The target is an immunity MXAN-0049 protein domain-containing protein from Gammaproteobacteria.

Target sequence: MPQNEYYIIERDDNDNYPLFAWDEPSGNFGLGRPIEIQGAVRLCLREPISPNFEWADFHKLPAPVFSQRIANMLTQMDIYGVQLVPAKVRNTKEAPSVEPHDYWFMHVWNRISCLDKELSKLDIGKKGRIWGIKKLVLDDEKLEQIELPERLIFNVAESTRILLIHESIKEAIMSVNPAGCRFFRVSEWNDDATFS

Starting nanobody, numbered sequentially along the chain: QVQLQESGGGLVQPGGSLRLSCAASGSGLIFRIMGWYRQAPGKQRELVAAIYYSGKPYYADSVKGRFTISRDNAKNTVYLQMNSLKPEDTAVYYCTALPFTDDPLYWGQGTQVTVSS

This is the structural model for those sequences.
Amino acid sequence: MPQNEYYIIERDDNDNYPLFAWDEPSGNFGLGRPIEIQGAVRLCLREPISPNFEWADFHKLPAPVFSQRIANMLTQMDIYGVQLVPAKVRNTKEAPSVEPHDYWFMHVWNRISCLDKELSKLDIGKKGRIWGIKKLVLDDEKLEQIELPERLIFNVAESTRILLIHESIKEAIMSVNPAGCRFFRVSEWNDDATFS
Amino acid sequence: QVQLQESGGGLVQPGGSLRLSCAASGSGLIFRIMGWYRQAPGKQRELVAAIYYSGKPYYADSVKGRFTISRDNAKNTVYLQMNSLKPEDTAVYYCTALPFTDDPLYWGQGTQVTVSS
């Protein structure tokens, strides 16, 4: 059952792990295709900022953003369908002369149509767009048609906010004992996990 | 399209109270954070209070103990109870909402709060 090999990464519920925001216009990262990397993207800490905040290893928004430790490992794996873009993250409460913190923005352009709409429990709007997921079920037959190296990390084409990570990648990420992330099996995940 | 509809602003004497409300309507989004910024004339916009979906609040130091933020998740509505108002609380107050699924912060049009005798 290929879908049992997939996980969804979420932020850890710890108030000292801050949220990130764009510190520039967001560009064309939502088009589902490779981009030409022309330098670091600029991000900042989103208010409120805990006075005891910590620089975590993972931030889910505005896209998956990873510390250097995680990025080093991911680049060695040469993962199809992703690009790691340098990111500079500043604390807006500090003087502009303070050096920004180095991170890596993960641009995922690999999109796979693998949602099982009949077995999933979905909140669908009038225009047919999926805005909520109460139960996520993948189509194992569609997944089996794709070679494993091309389905290690991808967005679900039917709802591109859903990022699926193969267990081999999840194990690699967890091997560095990262701060700030949790992994959920697809069978155990729904939108409530995002809300925590 | 998400619309943030603010109400409850107005003129009040020092020491008085106002309650701001802001309802989000439109797309059925769920918001990670709802909150209030304010901007006085000639000053930078500042975060006044914010509240997470869980109900955990945040307050700027200047309003702690005087302001209370709350939210009703079923109605996608955030409230700001402002007590012991001072002239320095005079500003335009902006409702904000940060969705779980979209990085851009939504902003209301603003409501004027004026504290003067």
């Amino acid at each position: 059952m290929p879908q049992n090999e997939y996980y969804i990464i979420e932020r850890d519920d710890n108030d000292n792990y801050p949220l990130f925001a764009w510190d520039e216009p967001s560009g064309n990262f939502g088009l589902g295709r490779p981009i030409e990397i022309q330098g670091a993207v600029r991000l900042c800490l989103r208010e409120p900022i805990s006075p005891n905040f910590e620089w975590a290893d993972f931030h889910k928004l505005p896209a998956p953003v990873f510390s250097q430790r995680i990025a080093n490992m991911l680049t060695q794996m040469d993962i199809y369908g992703v690009q790691l873009v340098p990111a500079k993250v500043r604390n807006t409460k500090e003087a502009p002369s303070v050096e920004p913190h180095d991170y890596w923005f993960m641009h995922v352009w690999n999109r796979i149509s693998c949602l099982d709409k009949e077995l999933s429990k979905l909140d669908i709007g009038k225009k047919g767009r999926i805005w909520g997921i109460k139960k996520l079920v993948l189509d194992d037959e569609k997944l089996e048609q794709i070679e494993l190296p091309e389905r290690l990390i991808f967005n679900v084409a039917e709802s591109t906010r859903i990022l699926l990570i193969h267990e081999s990648i999840k194990e690699a990420i967890m091997s560095v004992n990262p701060a700030g992330c949790r992994f959920f099996r697809v069978s155990e995940w729904n939108d409530d996990a995002t809300f925590s | 399209q998400v619309q943030l509809q603010e109400s409850g602003g107005g003129l009040v004497q020092p020491g008085g109270s106002l309650r701001l409300s802001c309802a989000a309507s439109g797309s059925g989004l769920i918001f990670r954070i709802m909150g209030w910024y304010r901007q006085a004339p000639g000053k930078q916009r500042e975060l006044v209070a914010a509240i997470y979906y869980s109900g955990k609040p945040y307050y700027a130091d200047s309003v702690k103990g005087r302001f209370t933020i709350s939210r009703d998740n079923a109605k996608n509505t955030v409230y700001l109870q402002m007590n012991s108002l001072k002239p320095e609380d005079t500003a335009v107050y902006y409702c904000t909402a940060l969705p779980f699924t979209d990085d851009p912060l939504y902003w209301g049009q603003g409501t004027q709060v004026t504290v003067s005798s």

Every structure and outcome here is computed by a structural model, so the effects are plausible but have not been measured.

## Design 1: Lys56 and Leu98

We begin with two swaps in the nanobody, Lys56 to Arg in CDR2 and Leu98 to Ile in CDR3. Lys56 forms a salt bridge with the target's Asp15, and Leu98 rests against the target's Arg46.

Predicted affinity is essentially unchanged, and the starting design remains our baseline. Arg56 still touches Asp15, but trades the salt bridge for hydrogen bonds to the target's Asn16 and Ser50, while Ile98 shifts to the target's Leu19. Elsewhere, the binder's Arg32, Ile33 and Tyr52 gain contacts, and its Tyr37 loses a hydrogen bond to the target's Glu47. Gains and losses may simply cancel.

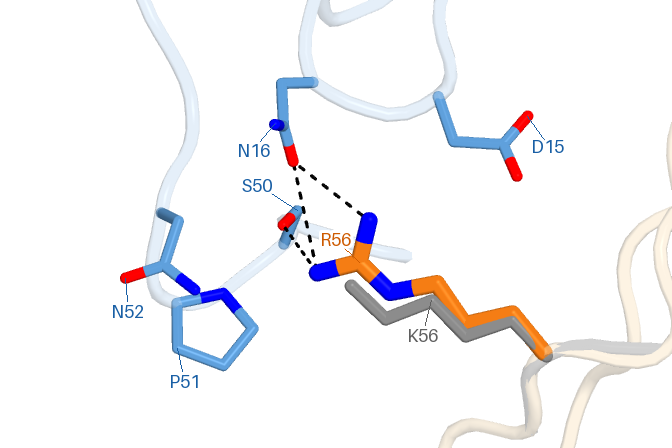
Lys56 to Arg near the target's Asp15, Asn16 and Ser50, with the old binder laid onto the new pose, the old side chain gray, the new one orange and target residues blue. These views use one predicted model apiece and draw its polar contacts as dashes; the description keeps to bonds found in a majority of the models.

## Design 2: Arg32

Next comes Arg32 to Gln, in CDR1. This arginine lies against the target's Leu19, close to the like charge of the target's Arg11.

The modelled interface deteriorates sharply, and we keep the baseline. The model cannot place this variant reliably, so we have no new contacts to read. Whatever arginine contributes apparently outweighs any repulsion from Arg11.

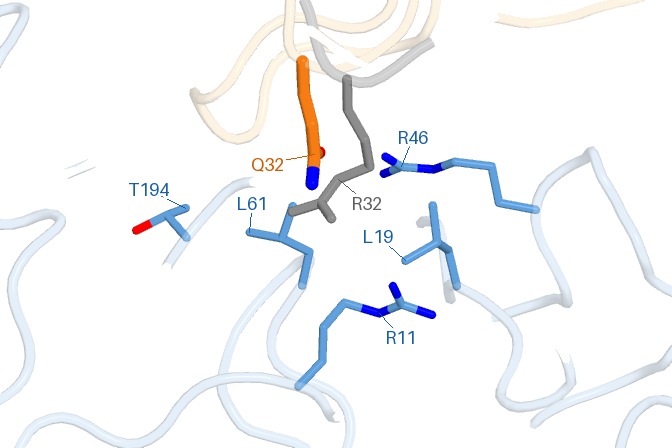
Arg32 to Gln, with the target's Arg11, Leu19 and Arg46.

## Design 3: Thr101

In CDR3 we swap Thr101 to Tyr. The threonine touches the target's Arg161.

Predicted affinity is higher, and this becomes the baseline. Tyr101 keeps the Arg161 contact, reaches the target's Thr194 and hydrogen-bonds to its Asp191, both in a helix. The likely advantage is reach: the ring covers more surface and carries a hydroxyl out to a carboxylate too distant for threonine.

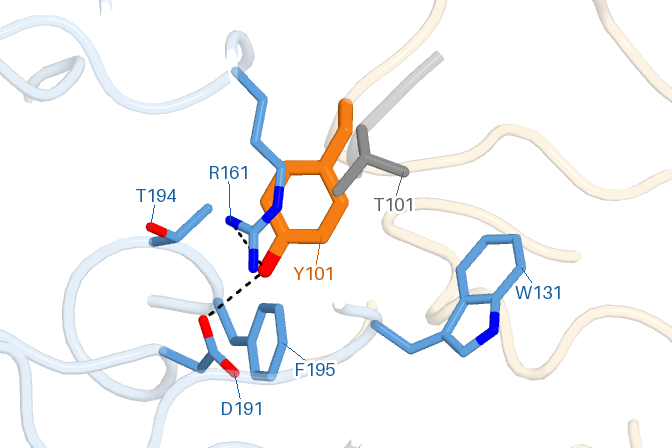
Thr101 to Tyr, among the target's Arg161, Asp191, Thr194 and Phe195.

## Design 4: Asp103

Two residues along, we try Asp103 to Arg. The aspartate touches the target's Trp22 and Pro62 and hydrogen-bonds to the Trp22 backbone. It also holds the target's Arg46 through a salt bridge and a backbone hydrogen bond.

Here predicted affinity is far lower, so the swap is dropped. No dependable pose emerges. A long, positive side chain probably crowds this spot and repels Arg46.

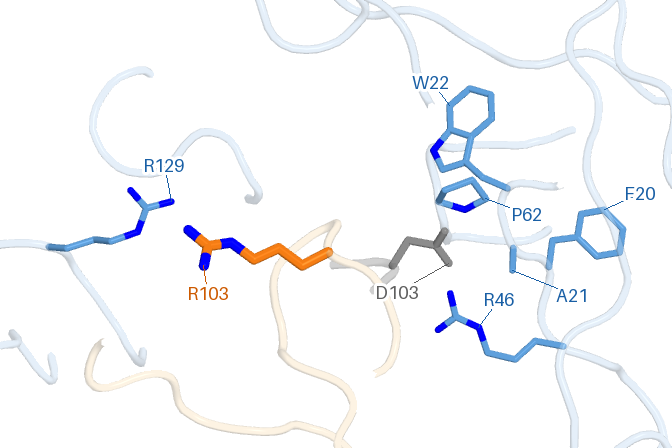
Asp103 to Arg, beside the target's Trp22, Arg46 and Pro62.

## Design 5: Leu98

Now take Leu98 to Gln on its own. The leucine sits against the target's Arg46.

The baseline stays, because the modelled interface deteriorates badly, leaving the binder's position uncertain. Arginine has a hydrocarbon stem as well as a charged tip, and a nonpolar neighbour may suit that stem better than an amide does. That would also fit the tolerance of isoleucine in design 1.

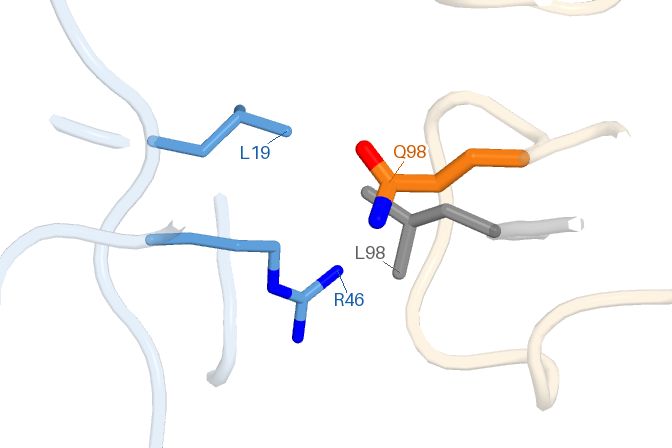
Leu98 to Gln, with the target's Leu19 and Arg46.

## Design 6: Arg32

We return to CDR1 with Arg32 to Ser, replacing the side chain that meets the target's Leu19 near its Arg11.

Predicted affinity is much lower, and we set this design aside. The model settles on no clear arrangement. Serine may be too short to cover Leu19, although the longer glutamine did not suffice either.

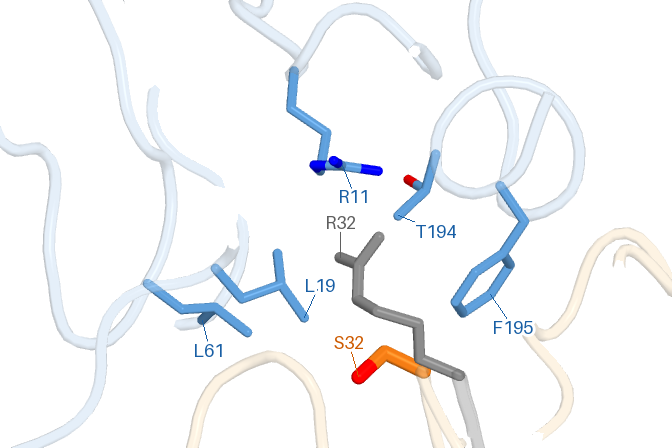
Arg32 to Ser, near the target's Arg11, Leu19 and Leu61.

## Design 7: Ser27 and Leu98

This design pairs Ser27 to Leu in CDR1 with Leu98 to Glu. Ser27 only grazes the target's Trp131, while Leu98 contacts the target's Arg46.

Together they make the modelled interface deteriorate severely, and neither is kept. There is no trustworthy pose, though glutamate beside arginine sounds attractive. Losing the nonpolar side chain at 98 could be enough, as with glutamine, but we cannot separate that from the effect of Leu27.

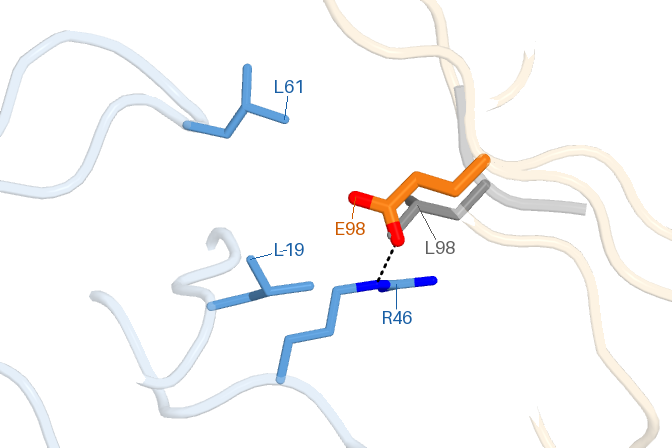
Leu98 to Glu, next to the target's Leu19, Arg46 and Leu61.

## Design 8: Tyr52

Over in CDR2, we swap Tyr52 to His. In the baseline, this tyrosine makes only light contact with the target's Pro48.

The result is a far lower predicted affinity, so Tyr52 stays. The variant cannot be positioned with confidence, and so light a contact hardly explains the loss. Perhaps the larger ring also supports the shape of CDR2.

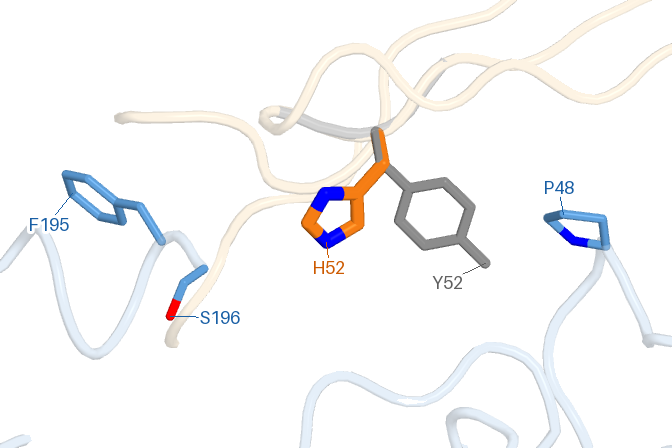
Tyr52 to His near the target's Pro48 and Phe195, with the variant laid onto the earlier design's pose.

## Design 9: Gly28 and Tyr53

Here we combine Gly28 to Ile in CDR1 with Tyr53 to Gly in CDR2. Gly28 brushes the target's Trp131, and Tyr53 leans on the target's Phe195.

Predicted affinity is lower, and the baseline holds. Ile28 makes fuller contact with Trp131, but Gly53 scarcely reaches Phe195, and the binder's Tyr101 loses touch with the target's Thr194. The lost packing along the helix plausibly outweighs the gain, though neither swap is tested alone.

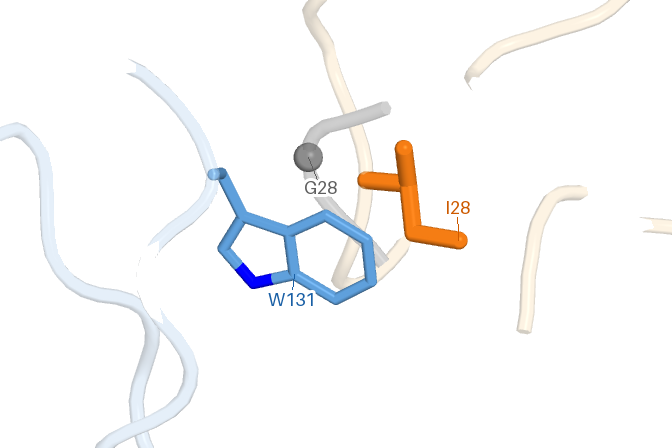
Gly28 to Ile, with the target's Trp131.

## Design 10: Lys56

Now we try Lys56 to Ile. The lysine lies against the target's Asp15 and pairs with its charge.

The modelled interface deteriorates greatly, and the swap goes no further. We get no reliable geometry. Isoleucine offers a carboxylate neither charge nor a hydrogen bond, whereas the arginine of design 1 could offer both.

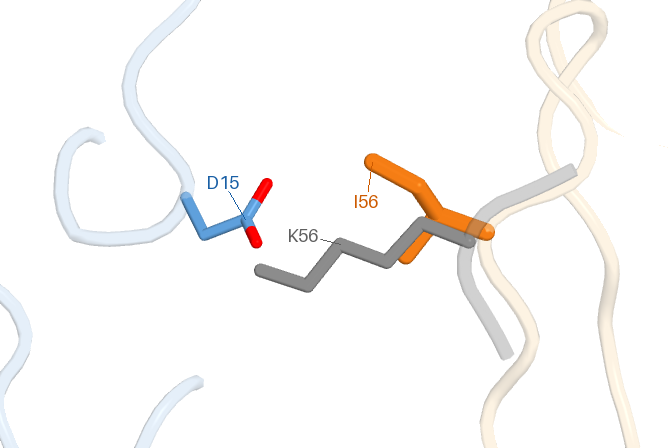
Lys56 to Ile, beside the target's Asp15.

## Design 11: Arg32 and Leu98

Two charges change together: Arg32 to Glu and Leu98 to Arg. The old residues contact the target's Leu19 and Arg46 respectively, with Arg32 also near the target's Arg11.

We stay with the baseline, as predicted affinity is far lower and the pose is unresolved. Glu32 could in principle attract Arg11, while Arg98 could repel Arg46. Both positions have already proved sensitive to single swaps, so either change may be responsible.

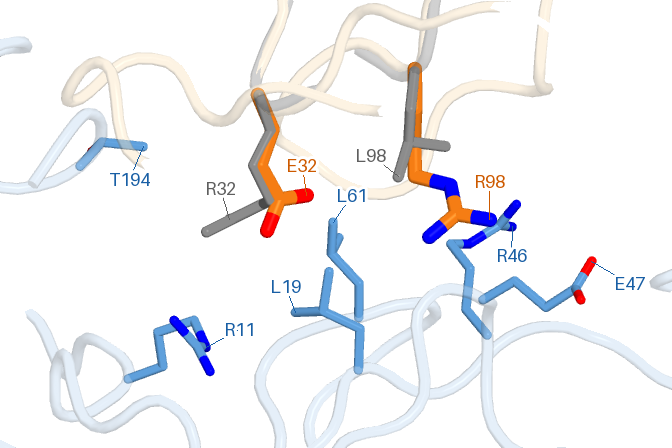
Arg32 to Glu and Leu98 to Arg near the target's Arg11, Leu19 and Arg46, with the variant laid onto the earlier design's pose.

## Design 12: Arg32

The next swap, Arg32 to Tyr, puts a ring where arginine touches the target's Leu19 and approaches its Arg11.

The modelled interface deteriorates steeply, and Arg32 is retained. Again the model finds no convincing placement, so bulk alone seems insufficient. Arginine's combination of length, flexibility and charge may matter, but its contacts do not tell us why.

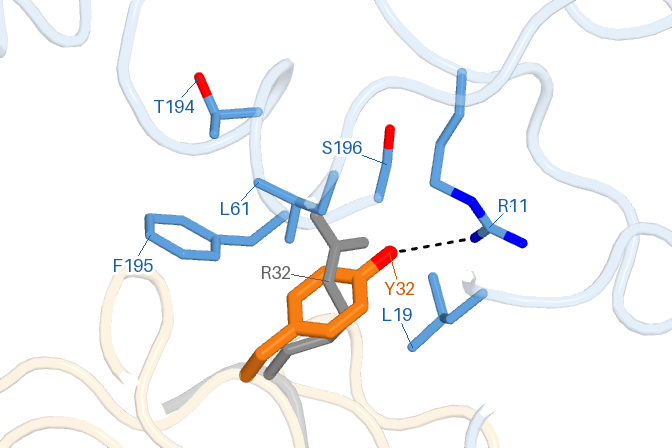
Arg32 to Tyr, with the target's Arg11, Leu19 and Phe195.

## Design 13: Tyr53

Consider Tyr53 to Ile, with no accompanying swap. The tyrosine's partner is the target's Phe195.

Predicted affinity ends up much lower, with no secure pose, and the baseline is unchanged. A flat ring probably suits Phe195 better than a branched chain does. The glycine in design 9 cost less, perhaps because it crowds nothing or because Ile28 compensated.

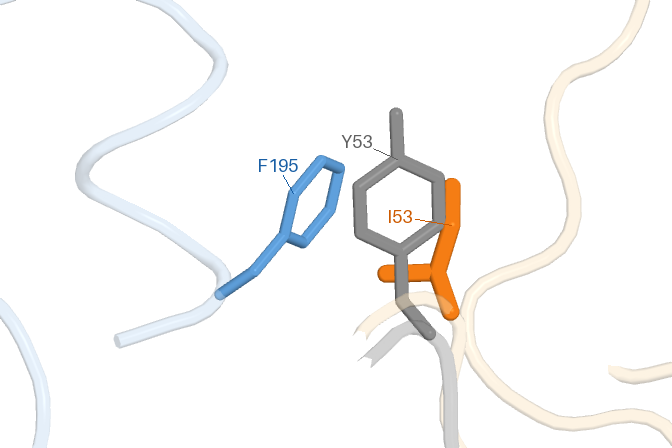
Tyr53 to Ile, next to the target's Phe195.

## Design 14: Tyr58

Further along CDR2, we swap Tyr58 to Val. This ring sits against Pro48, in a loop of the target.

There is a large deterioration in the modelled interface, so we discard the swap. The binding geometry becomes uncertain. Proline stacks well on aromatic faces, and valine is probably too small to replace that surface.

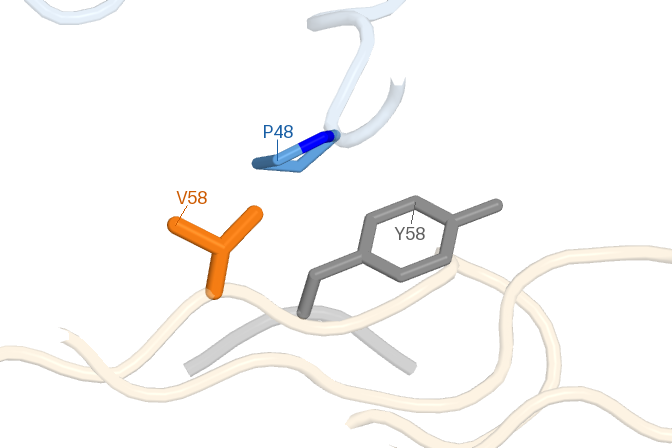
Tyr58 to Val, with the target's Pro48.

## Design 15: Pro104

Back in CDR3, the swap is Pro104 to Asp. The proline has no consistent contact with the target.

The modelled interface improves, and we carry Asp104 forward alongside Tyr101. The aspartate has no lasting partner on the target either, so contacts do not explain the gain. Removing proline's backbone constraint might let the loop settle more comfortably.

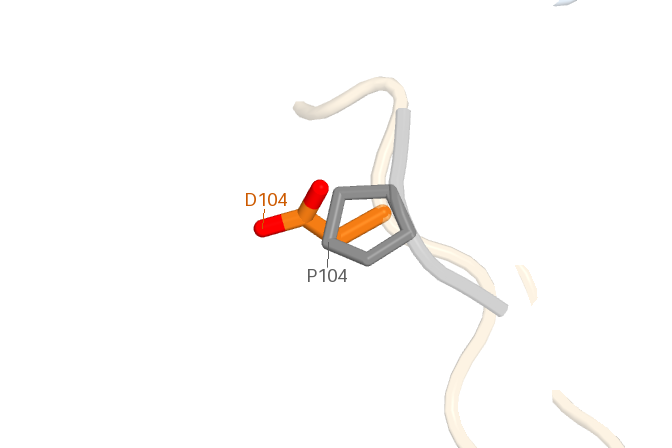
Pro104 to Asp, with no target residue close enough to be drawn.

## Design 16: Lys56

On this baseline we test Lys56 to Tyr, at the salt bridge to the target's Asp15.

Predicted affinity is far lower, and lysine stays. Tyr56 still touches Asp15, but the salt bridge is gone, and the binder's Tyr52 loses contact with the target's Pro48. Taken with isoleucine and arginine, this suggests that position 56 needs a long, positive side chain.

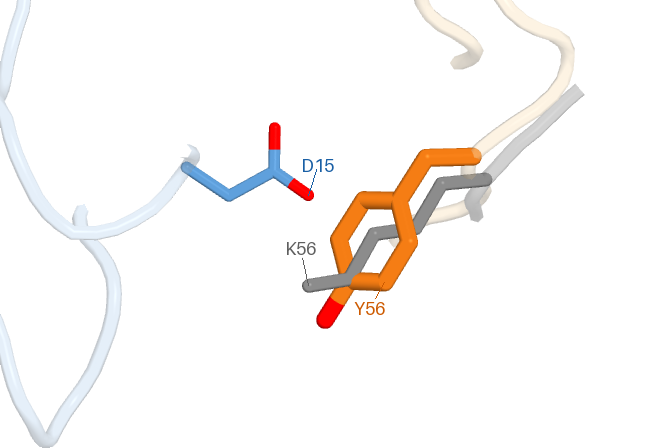
Lys56 to Tyr, near the target's Asp15.

## Design 17: Tyr58 and Phe100

Two rings are exchanged here, Tyr58 to Leu and Phe100 to Met. Tyr58 meets the target's Pro48, and Phe100, in CDR3, lies across the target's Thr194 and Phe195.

The modelled interface deteriorates heavily, and both swaps are left behind. The model offers no firm pose. The replacements are hydrophobic but lack flat faces, which may matter. Since valine at 58 was already costly alone, we cannot judge Met100 separately.

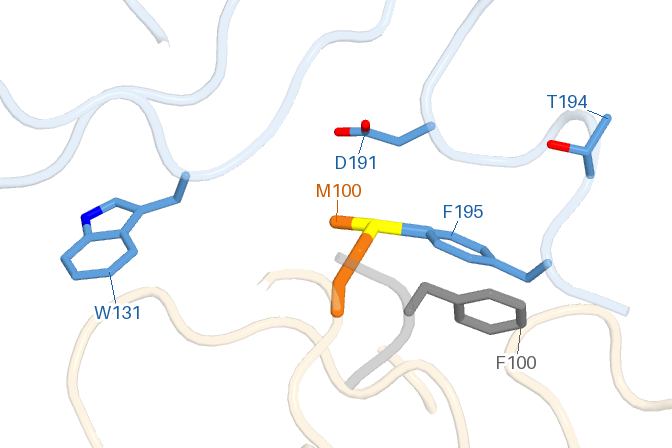
Phe100 to Met, among the target's Trp131, Asp191, Thr194 and Phe195.

## Design 18: Asp102 and Asp103

We swap neighbours in CDR3, Asp102 to Thr and Asp103 to Thr. Asp102 skims the target's Leu61. In the current baseline, Asp103 hydrogen-bonds to the target's Trp22, touches its Pro62 and makes a backbone hydrogen bond to its Arg46.

Predicted affinity is higher, and both swaps join the baseline. Thr102 still only skims Leu61. Thr103 gives up the Trp22 bond, keeps the backbone bond to Arg46 and nestles against both Leu61 and Pro62. A compact, uncharged side chain with a methyl group may suit this nonpolar patch, though the credit belongs to the pair.

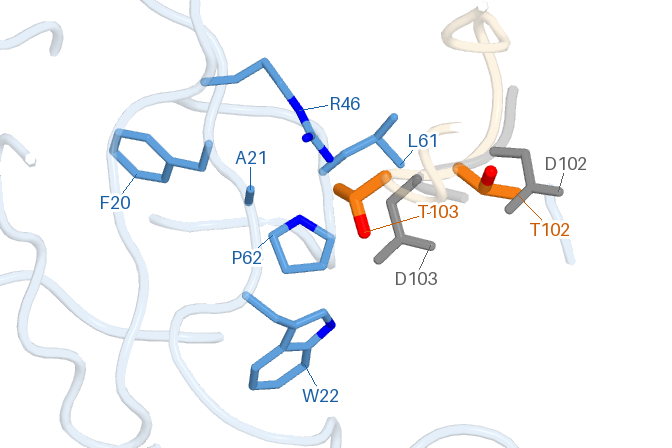
Asp102 to Thr and Asp103 to Thr, with the target's Trp22, Arg46, Leu61 and Pro62.

## What this target asks of a binder

Design 18 is the best overall, with a confidently modelled interface and a far higher predicted affinity than the start. It carries Thr101 to Tyr, Asp102 to Thr, Asp103 to Thr and Pro104 to Asp, all in CDR3.

Final sequence: QVQLQESGGGLVQPGGSLRLSCAASGSGLIFRIMGWYRQAPGKQRELVAAIYYSGKPYYADSVKGRFTISRDNAKNTVYLQMNSLKPEDTAVYYCTALPFYTTDLYWGQGTQVTVSS

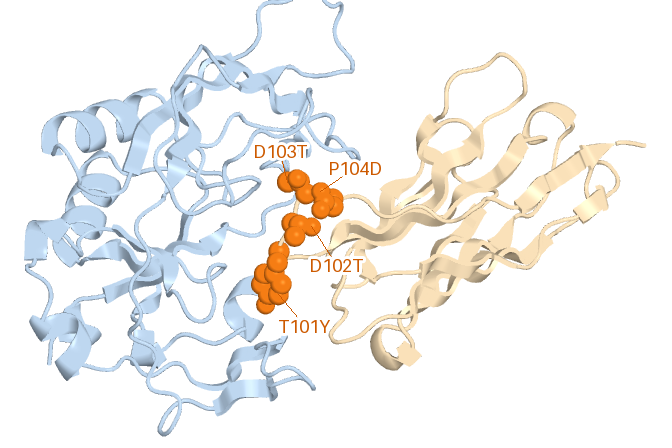
The whole final complex, with the target pale blue, the binder pale orange and the side chains that differ from the start as orange spheres.

The predictions favor aromatic rings around two features of the target. Its helix at Asp191, Thr194 and Phe195 is met by the binder's Tyr53, Phe100 and Tyr101, the last hydrogen-bonding to both Asp191 and the target's Arg161. Its Pro48 is met by the binder's Tyr52 and Tyr58. The binder's Tyr37 and Leu47 engage the neighbouring Glu47, though these framework positions are never varied.

Elsewhere in the binder, the predictions favor a long, positive side chain at 56 facing the target's Asp15, a nonpolar one at 98 near its Arg46, and arginine at 32 despite its nearby Arg11. They also favor the threonine pair at 102 and 103, with the backbone bond to Arg46 preserved, and aspartate over proline at 104.

What they discourage is replacing the CDR2 tyrosines with smaller residues, removing the charge at 56, putting polar or charged groups at 98 or arginine at 103, and swapping out Arg32 just because its charge looks misplaced.